# Nanobody mutations against a DUF4404 family protein

The target is a DUF4404 family protein from an Anaerolineae bacterium.

Target sequence: MPKQELNDSLKRLQDEIKKTKTESEKQVLLDQLNDQIQQMFDEPEGEHHLSLRERLDEAIIHFKVEHPQLGQALEIAANSLSNTGI

Starting nanobody, numbered sequentially along its chain: QVQLQESGGGLVQAGGSLRLSCAASGSSFTINYAGWYRQAPGKQRELVAAINSKGDTEYANSVKGRFTISRDNAANTVYLQMNSLKPEDTAVYYCNVLVSDPDGRRKDYWGQGTQVTVSS

Predicted structure:
């Protein structure tokens, strides 16, 4: 199911965020992403998904080199959003 | 379909410079982000530089201050300027791009690789 695959990718991303420690500016970015994803799960009929793909895209570059597993999880989630057509 | 053409590799003395190019061609697309990877014999492929659609960049610590990634969106081309080259930079360099079509669908593409050899 396409929505299940998106939800799985977002949950995996939340797990990678929890494992990651980085500098405080980047940590604020990760915390904000995690909160937005959690709000999507808590209030699925809300508008918490708006601009999530763009925010994920902006985040990828900051983690892709030094945190490759987090970078991969960010990419998978962004691609899943784009390819699911939300 | 998008095709990538890498160029600019070759043999150079330590301390020298090279500029790699990765030209993307095909039907309507935009480049979301691009990266340059390298793979030396017997080693894992590693990401050395990345750039996104806003022009933000990141570099591996081993190349910071020496390599610069850039992009020309009108030409759909990504560059890697490599200065102060060291023998340790010897590797096959691969361009990777994530593209979007007009419907927003995304796909990764990889170049065939270009050899960079730095002699002491």
């Amino acid at each position: 199911m396409p929505k299940q695959e998106l939800n799985d990718s977002l949950k995996r991303l939340q797990d990678e965020i929890k494992k990651t420690k980085t500098e405080s500016e980047k940590q604020v970015l990760l915390d904000q992403l995690n909160d937005q994803i959690q709000q999507m799960f808590d209030e699925p009929e809300g508008e918490h998904h708006l601009s999530l793909r763009e925010r994920l895209d902006e985040a990828i570059i900051h983690f892709k080199v030094e945190h490759p597993q987090l970078g991969q999880a960010l990419e998978i989630a962004a691609n899943s959003l784009s390819n699911t057509g939300i | 379909q998008v095709q990538l053409q890498e160029s600019g590799g070759g043999l150079v003395q330590a301390g020298g410079s090279l500029r790699l190019s990765c030209a993307a061609s095909g039907s309507s697309f935009t480049i979301n982000y691009a990266g340059w990877y390298r793979q030396a014999p017997g080693k894992q492929r590693e990401l050395v530089a990345a750039i996104n659609s806003k022009g933000d960049t990141e570099y591996a610590n081993s190349v910071k201050g020496r390599f610069t990634i850039s992009r020309d969106n009108a030409a759909n081309t990504v560059y890697l300027q490599m200065n102060s080259l060291k023998p340790e930079d010897t590797a096959v360099y691969y361009c990777n791009v994530l593209v979007s079509d007009p419907d927003g669908r995304r796909k990764d593409y990889w170049g065939q690789g270009t050899q960079v050899t730095v002699s002491s």

All structures and binding outcomes here are computed, not measured.

## R106->N

Is binding lost with R106->N? Yes, predicted binding falls sharply. In the binder's CDR3, R106 forms a salt bridge with target D57 and hydrogen bonds with target N79, S82 and N83, despite lying near the target's positive R53. With asparagine, no reliable complex emerges, probably because this short, neutral side chain lacks arginine's reach and charge.

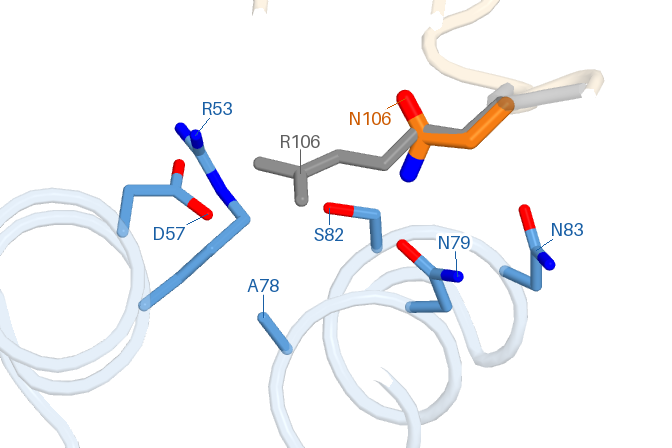
R106->N overlaid on the earlier pose, with the old side chain gray, the new one orange and target residues, including D57, N79 and S82, blue. In every panel, a dashed line is a polar contact in that particular model; some don't hold up in repeat predictions, and the text doesn't count them.

## E58->Q

What happens to binding if we go with E58->Q? It is predicted to get much weaker. The binder's E58, in CDR2, rests against target I61 and V65, whereas the glutamine design finds no convincing placement. Glutamine is similar in size but neutral, which suggests that charge matters here.

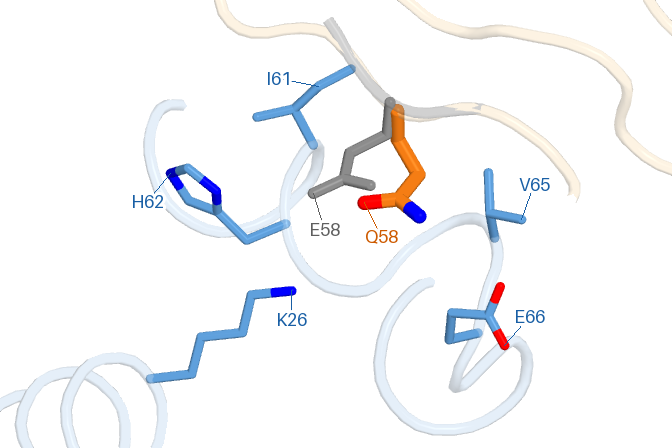
E58->Q overlaid on the earlier pose, near target K26, I61 and V65.

## E58->V

Were the binder to carry E58->V, how would it fare? It is expected to do worse than the starting design. Valine might seem suited to glutamate's hydrophobic neighbours, target I61 and V65, but its contacts cannot be modelled reliably. Losing the acid may again be the cost.

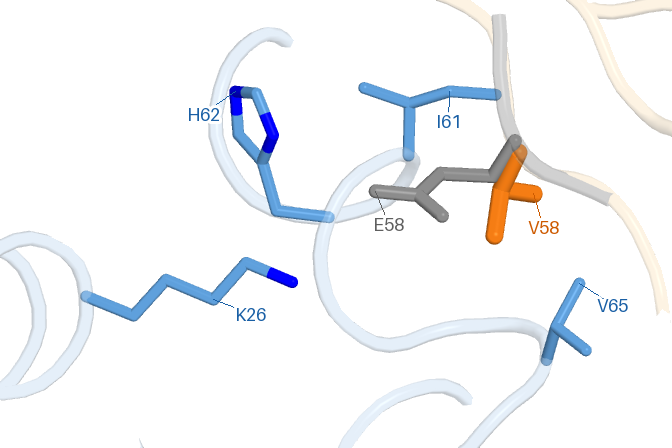
E58->V overlaid on the earlier pose, beside target I61, H62 and V65.

## E58->D

What's E58->D likely to do to binding? The prediction is that it enhances it. Aspartate keeps the charge on a shorter side chain, staying against target V65 while letting go of I61. The shorter acid may fit more comfortably, though the contacts alone do not explain the gain. This mutation is carried forward.

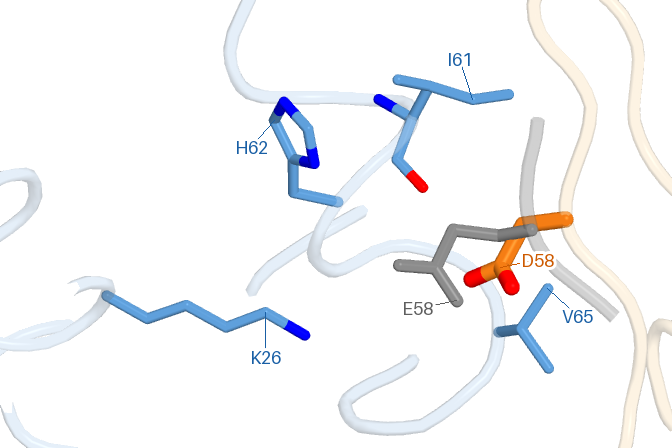
E58->D with target K26, I61, H62 and V65.

## Y33->H + L98->H

What does Y33->H + L98->H do to binding? It strengthens predicted binding. In the best design so far, Y33 in CDR1 leans on target K64, and L98 in CDR3 only grazes target E75 and N79. Afterwards, H33 meets target I60 and hydrogen bonds to E75, which H98 also contacts. The binder's D108 no longer sits near that like-charged glutamate.

Polar histidines plausibly suit this acidic spot, but neither mutation can take the credit alone. Both are kept.

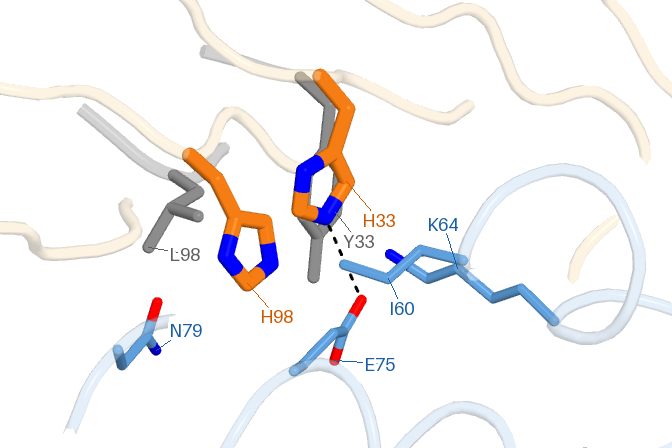
Y33->H + L98->H with target I60, K64, E75 and N79.

## G104->W

Is binding lost with G104->W? Yes, modelled binding declines steeply. G104 in CDR3 skims target S82 and N83, while tryptophan finds no steady partner. Elsewhere, binder H33 and A50 gain contact with target I61, and binder N52 hydrogen bonds to the backbone of target E58. However, both histidines lose their packing against target E75, and binder D58 leaves V65. The bulky ring may disturb how the binder sits.

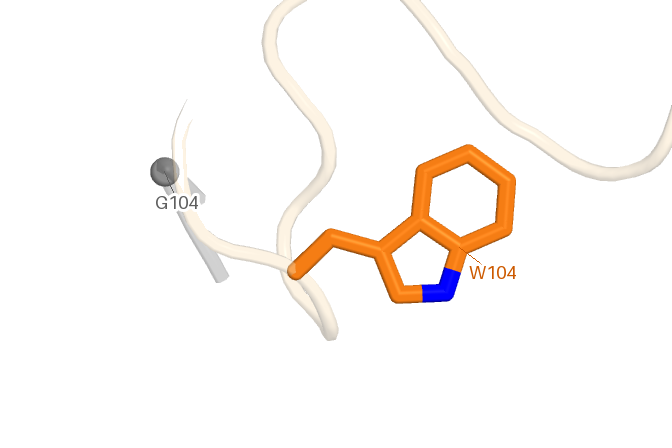
G104->W with the old binder overlaid on the new pose and no target residue close enough to draw.

## D56->M

What happens to binding if we go with D56->M? It is predicted to improve. D56 in CDR2 hardly reaches target I61, whereas methionine lies along target E58, I61 and H62. The binder's framework Y37 also gains a hydrogen bond to target K64. A flexible, nonpolar side chain probably covers this patch better, and it removes a negative charge near target E58. M56 is carried forward.

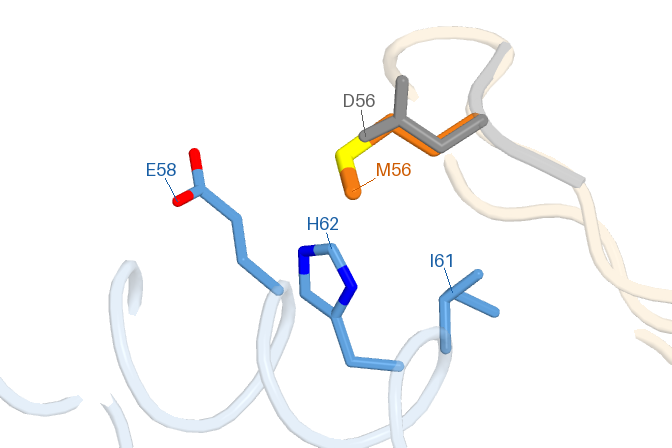
D56->M with target E58, I61 and H62.

## D58->T + H98->L

Were the binder to carry D58->T + H98->L, how would it fare? It is expected to do worse than the best design so far. Threonine adds target I61 to the existing V65 contact, while leucine trades target E75 for N79. Binder R106 gains a hydrogen bond to N79, but H33 loses its hold on target E75 and Y37 its bond to K64. Either the missing acid or the disrupted E75 contacts could be responsible.

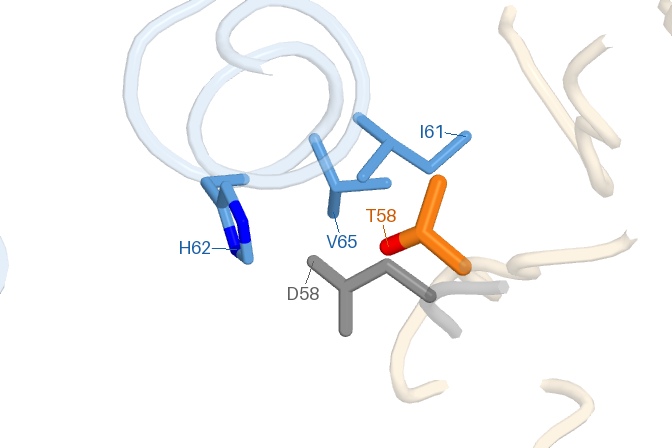
D58->T with target I61, H62 and V65.

## I51->L + R106->K

What's I51->L + R106->K likely to do to binding? It is predicted to diminish it greatly. Beforehand, I51 in CDR2 only brushes target I61, while R106 bonds with target D57, S82 and N83. The new design has no dependable pose. Lysine keeps the charge but lacks arginine's broad hydrogen-bonding group, a plausible cause, although I51->L may contribute.

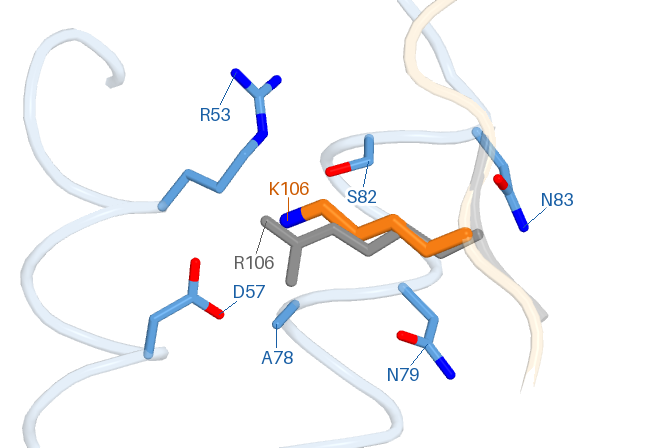
R106->K overlaid on the earlier pose, near target D57, N79, S82 and N83.

## A50->I

What does A50->I do to binding? It strengthens computed binding. The small A50 in CDR2 scarcely meets target I61, while isoleucine settles against both I61 and K64. Its branched hydrocarbon probably fills space that alanine leaves open beside the helix. I50 joins the best design so far.

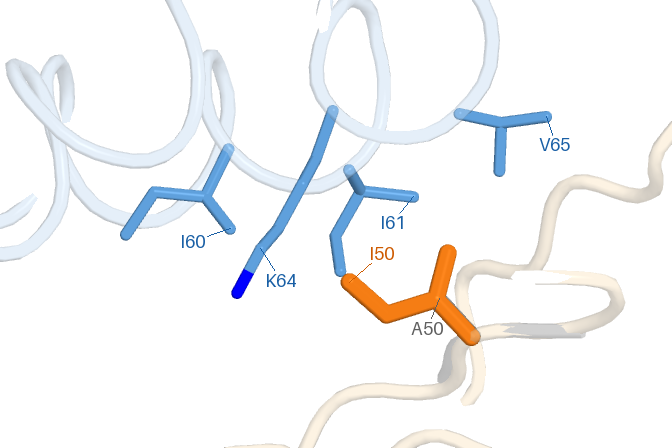
A50->I with target I60, I61, K64 and V65.

## G104->D

Is binding lost with G104->D? No, predicted binding is roughly preserved. Like glycine, aspartate only grazes target S82 and N83, and it adds a glancing contact with R53 but no salt bridge. This peripheral position seems to tolerate a small polar side chain without benefiting. G104 stays.

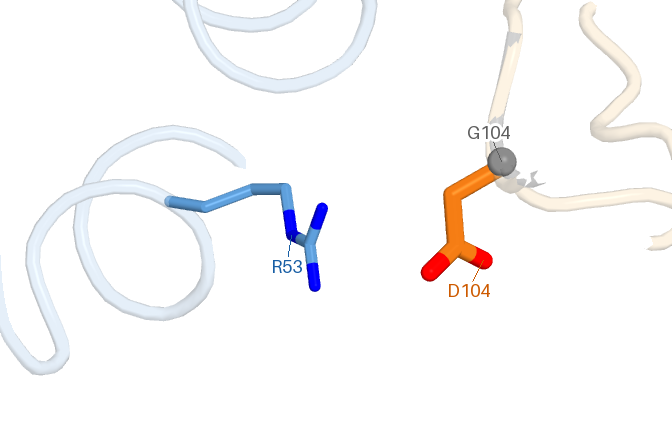
G104->D with target R53.

## D58->P

What happens to binding if we go with D58->P? Modelled binding gets weaker. Proline contacts target I61 instead of V65, and binder M56 loses touch with target E58 and H62. Besides removing the charge, proline restricts the backbone, which may displace the nearby methionine.

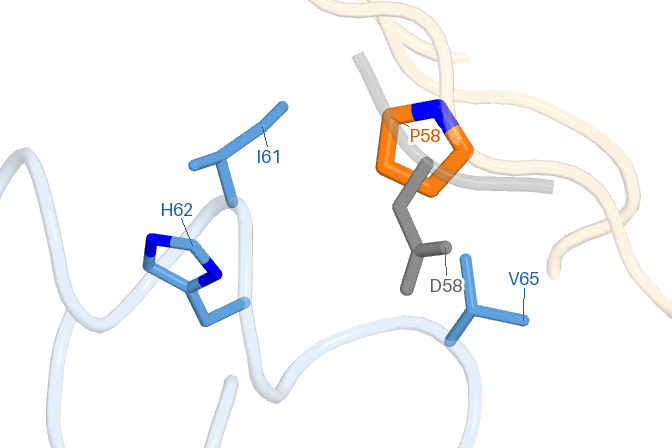
D58->P with target I61, H62 and V65.

## D58->L

Were the binder to carry D58->L, how would it fare? It is expected to do far worse than the best design so far. Leucine retains the contact with target V65, but the binder shifts. Its N52 leaves target I61, and its M56 leaves target E58 and H62. Hydrophobic contact with V65 apparently cannot replace the small acid.

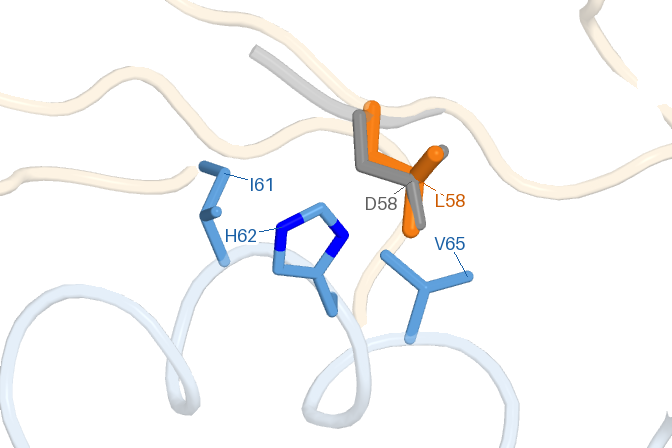
D58->L with target I61, H62 and V65.

## N52->L + D58->G

What's N52->L + D58->G likely to do to binding? The prediction is a large loss. In CDR2, N52 rests on target I61 and D58 on target V65; with both replaced, no trustworthy arrangement emerges. Removing the acid fits the earlier pattern, but its effect cannot be separated from that of N52->L.

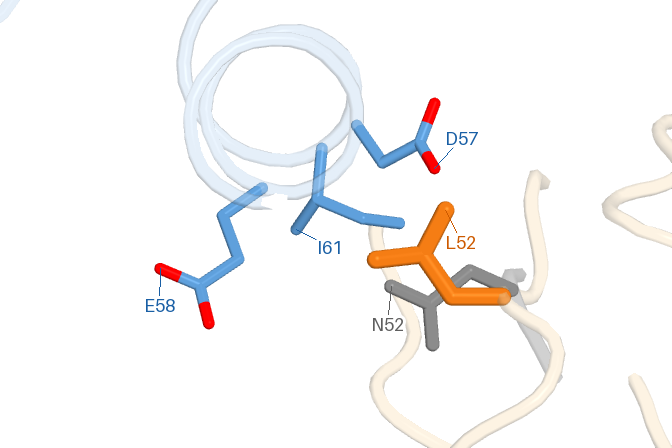
N52->L with target D57, E58 and I61.

## N52->L + D58->R

What does N52->L + D58->R do to binding? It weakens predicted binding severely. The same contacts with target I61 and V65 give way to an uncertain placement. Arginine reverses the charge and adds bulk, either of which could hurt, though N52->L again shares the suspicion.

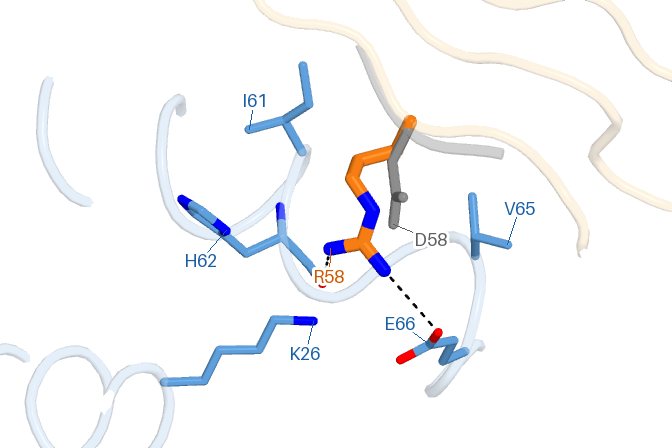
D58->R with target K26, I61, H62, V65 and E66.

## I50->F

Is binding lost with I50->F? Yes, computed binding declines. Phenylalanine keeps isoleucine's contacts with target I61 and K64 and adds I60, while binder R106 gains a hydrogen bond to target N79. Yet binder H33 loses target I60, N52 loses I61, and Y37 loses its bond to K64. The ring may crowd its neighbours, so I50 stays.

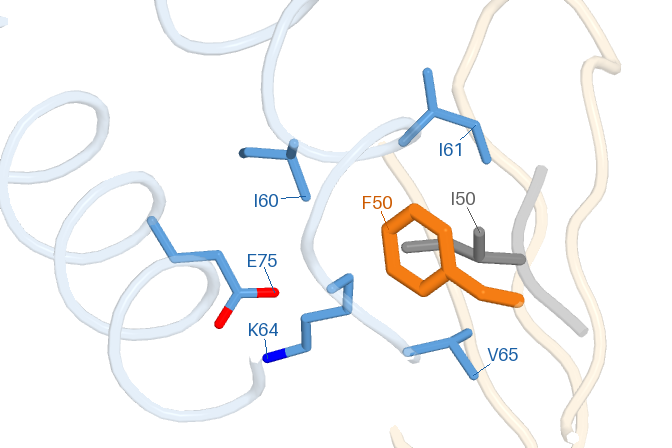
I50->F with target I60, I61, K64, V65 and E75.

## E58->D + Y33->H + L98->H + D56->M + A50->I

The best design overall carries these mutations. It is predicted to bind far better than the start, with a confidently modelled interface.

Final sequence: QVQLQESGGGLVQAGGSLRLSCAASGSSFTINHAGWYRQAPGKQRELVAIINSKGMTDYANSVKGRFTISRDNAANTVYLQMNSLKPEDTAVYYCNVHVSDPDGRRKDYWGQGTQVTVSS

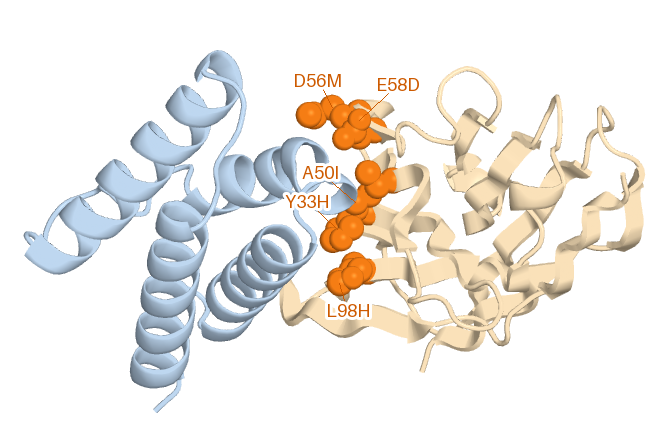
The final complex, with the target pale blue, the binder pale orange and side chains that differ from the start as orange spheres.

## What this target wants from a binder

Around the target's helical patch of I61, H62 and K64, the predictions favor nonpolar side chains of moderate size: isoleucine at binder position 50 and methionine at 56. They are supported by binder N52, framework Y37 and L47, and K54, which forms salt bridges with target E54 and E58. At binder position 58, an acid is favored, aspartate above glutamate, even though its contact is the hydrophobic target V65.

On the polar side, the predictions favor histidines together at binder positions 33 and 98, hydrogen bonding to target E75, and arginine at 106, linking target D57 with S82 and N83.

They argue against replacing that arginine, removing the acid at binder position 58, or placing bulky aromatic rings at 50 or 104. An added contact can be a poor trade when neighbouring residues lose theirs.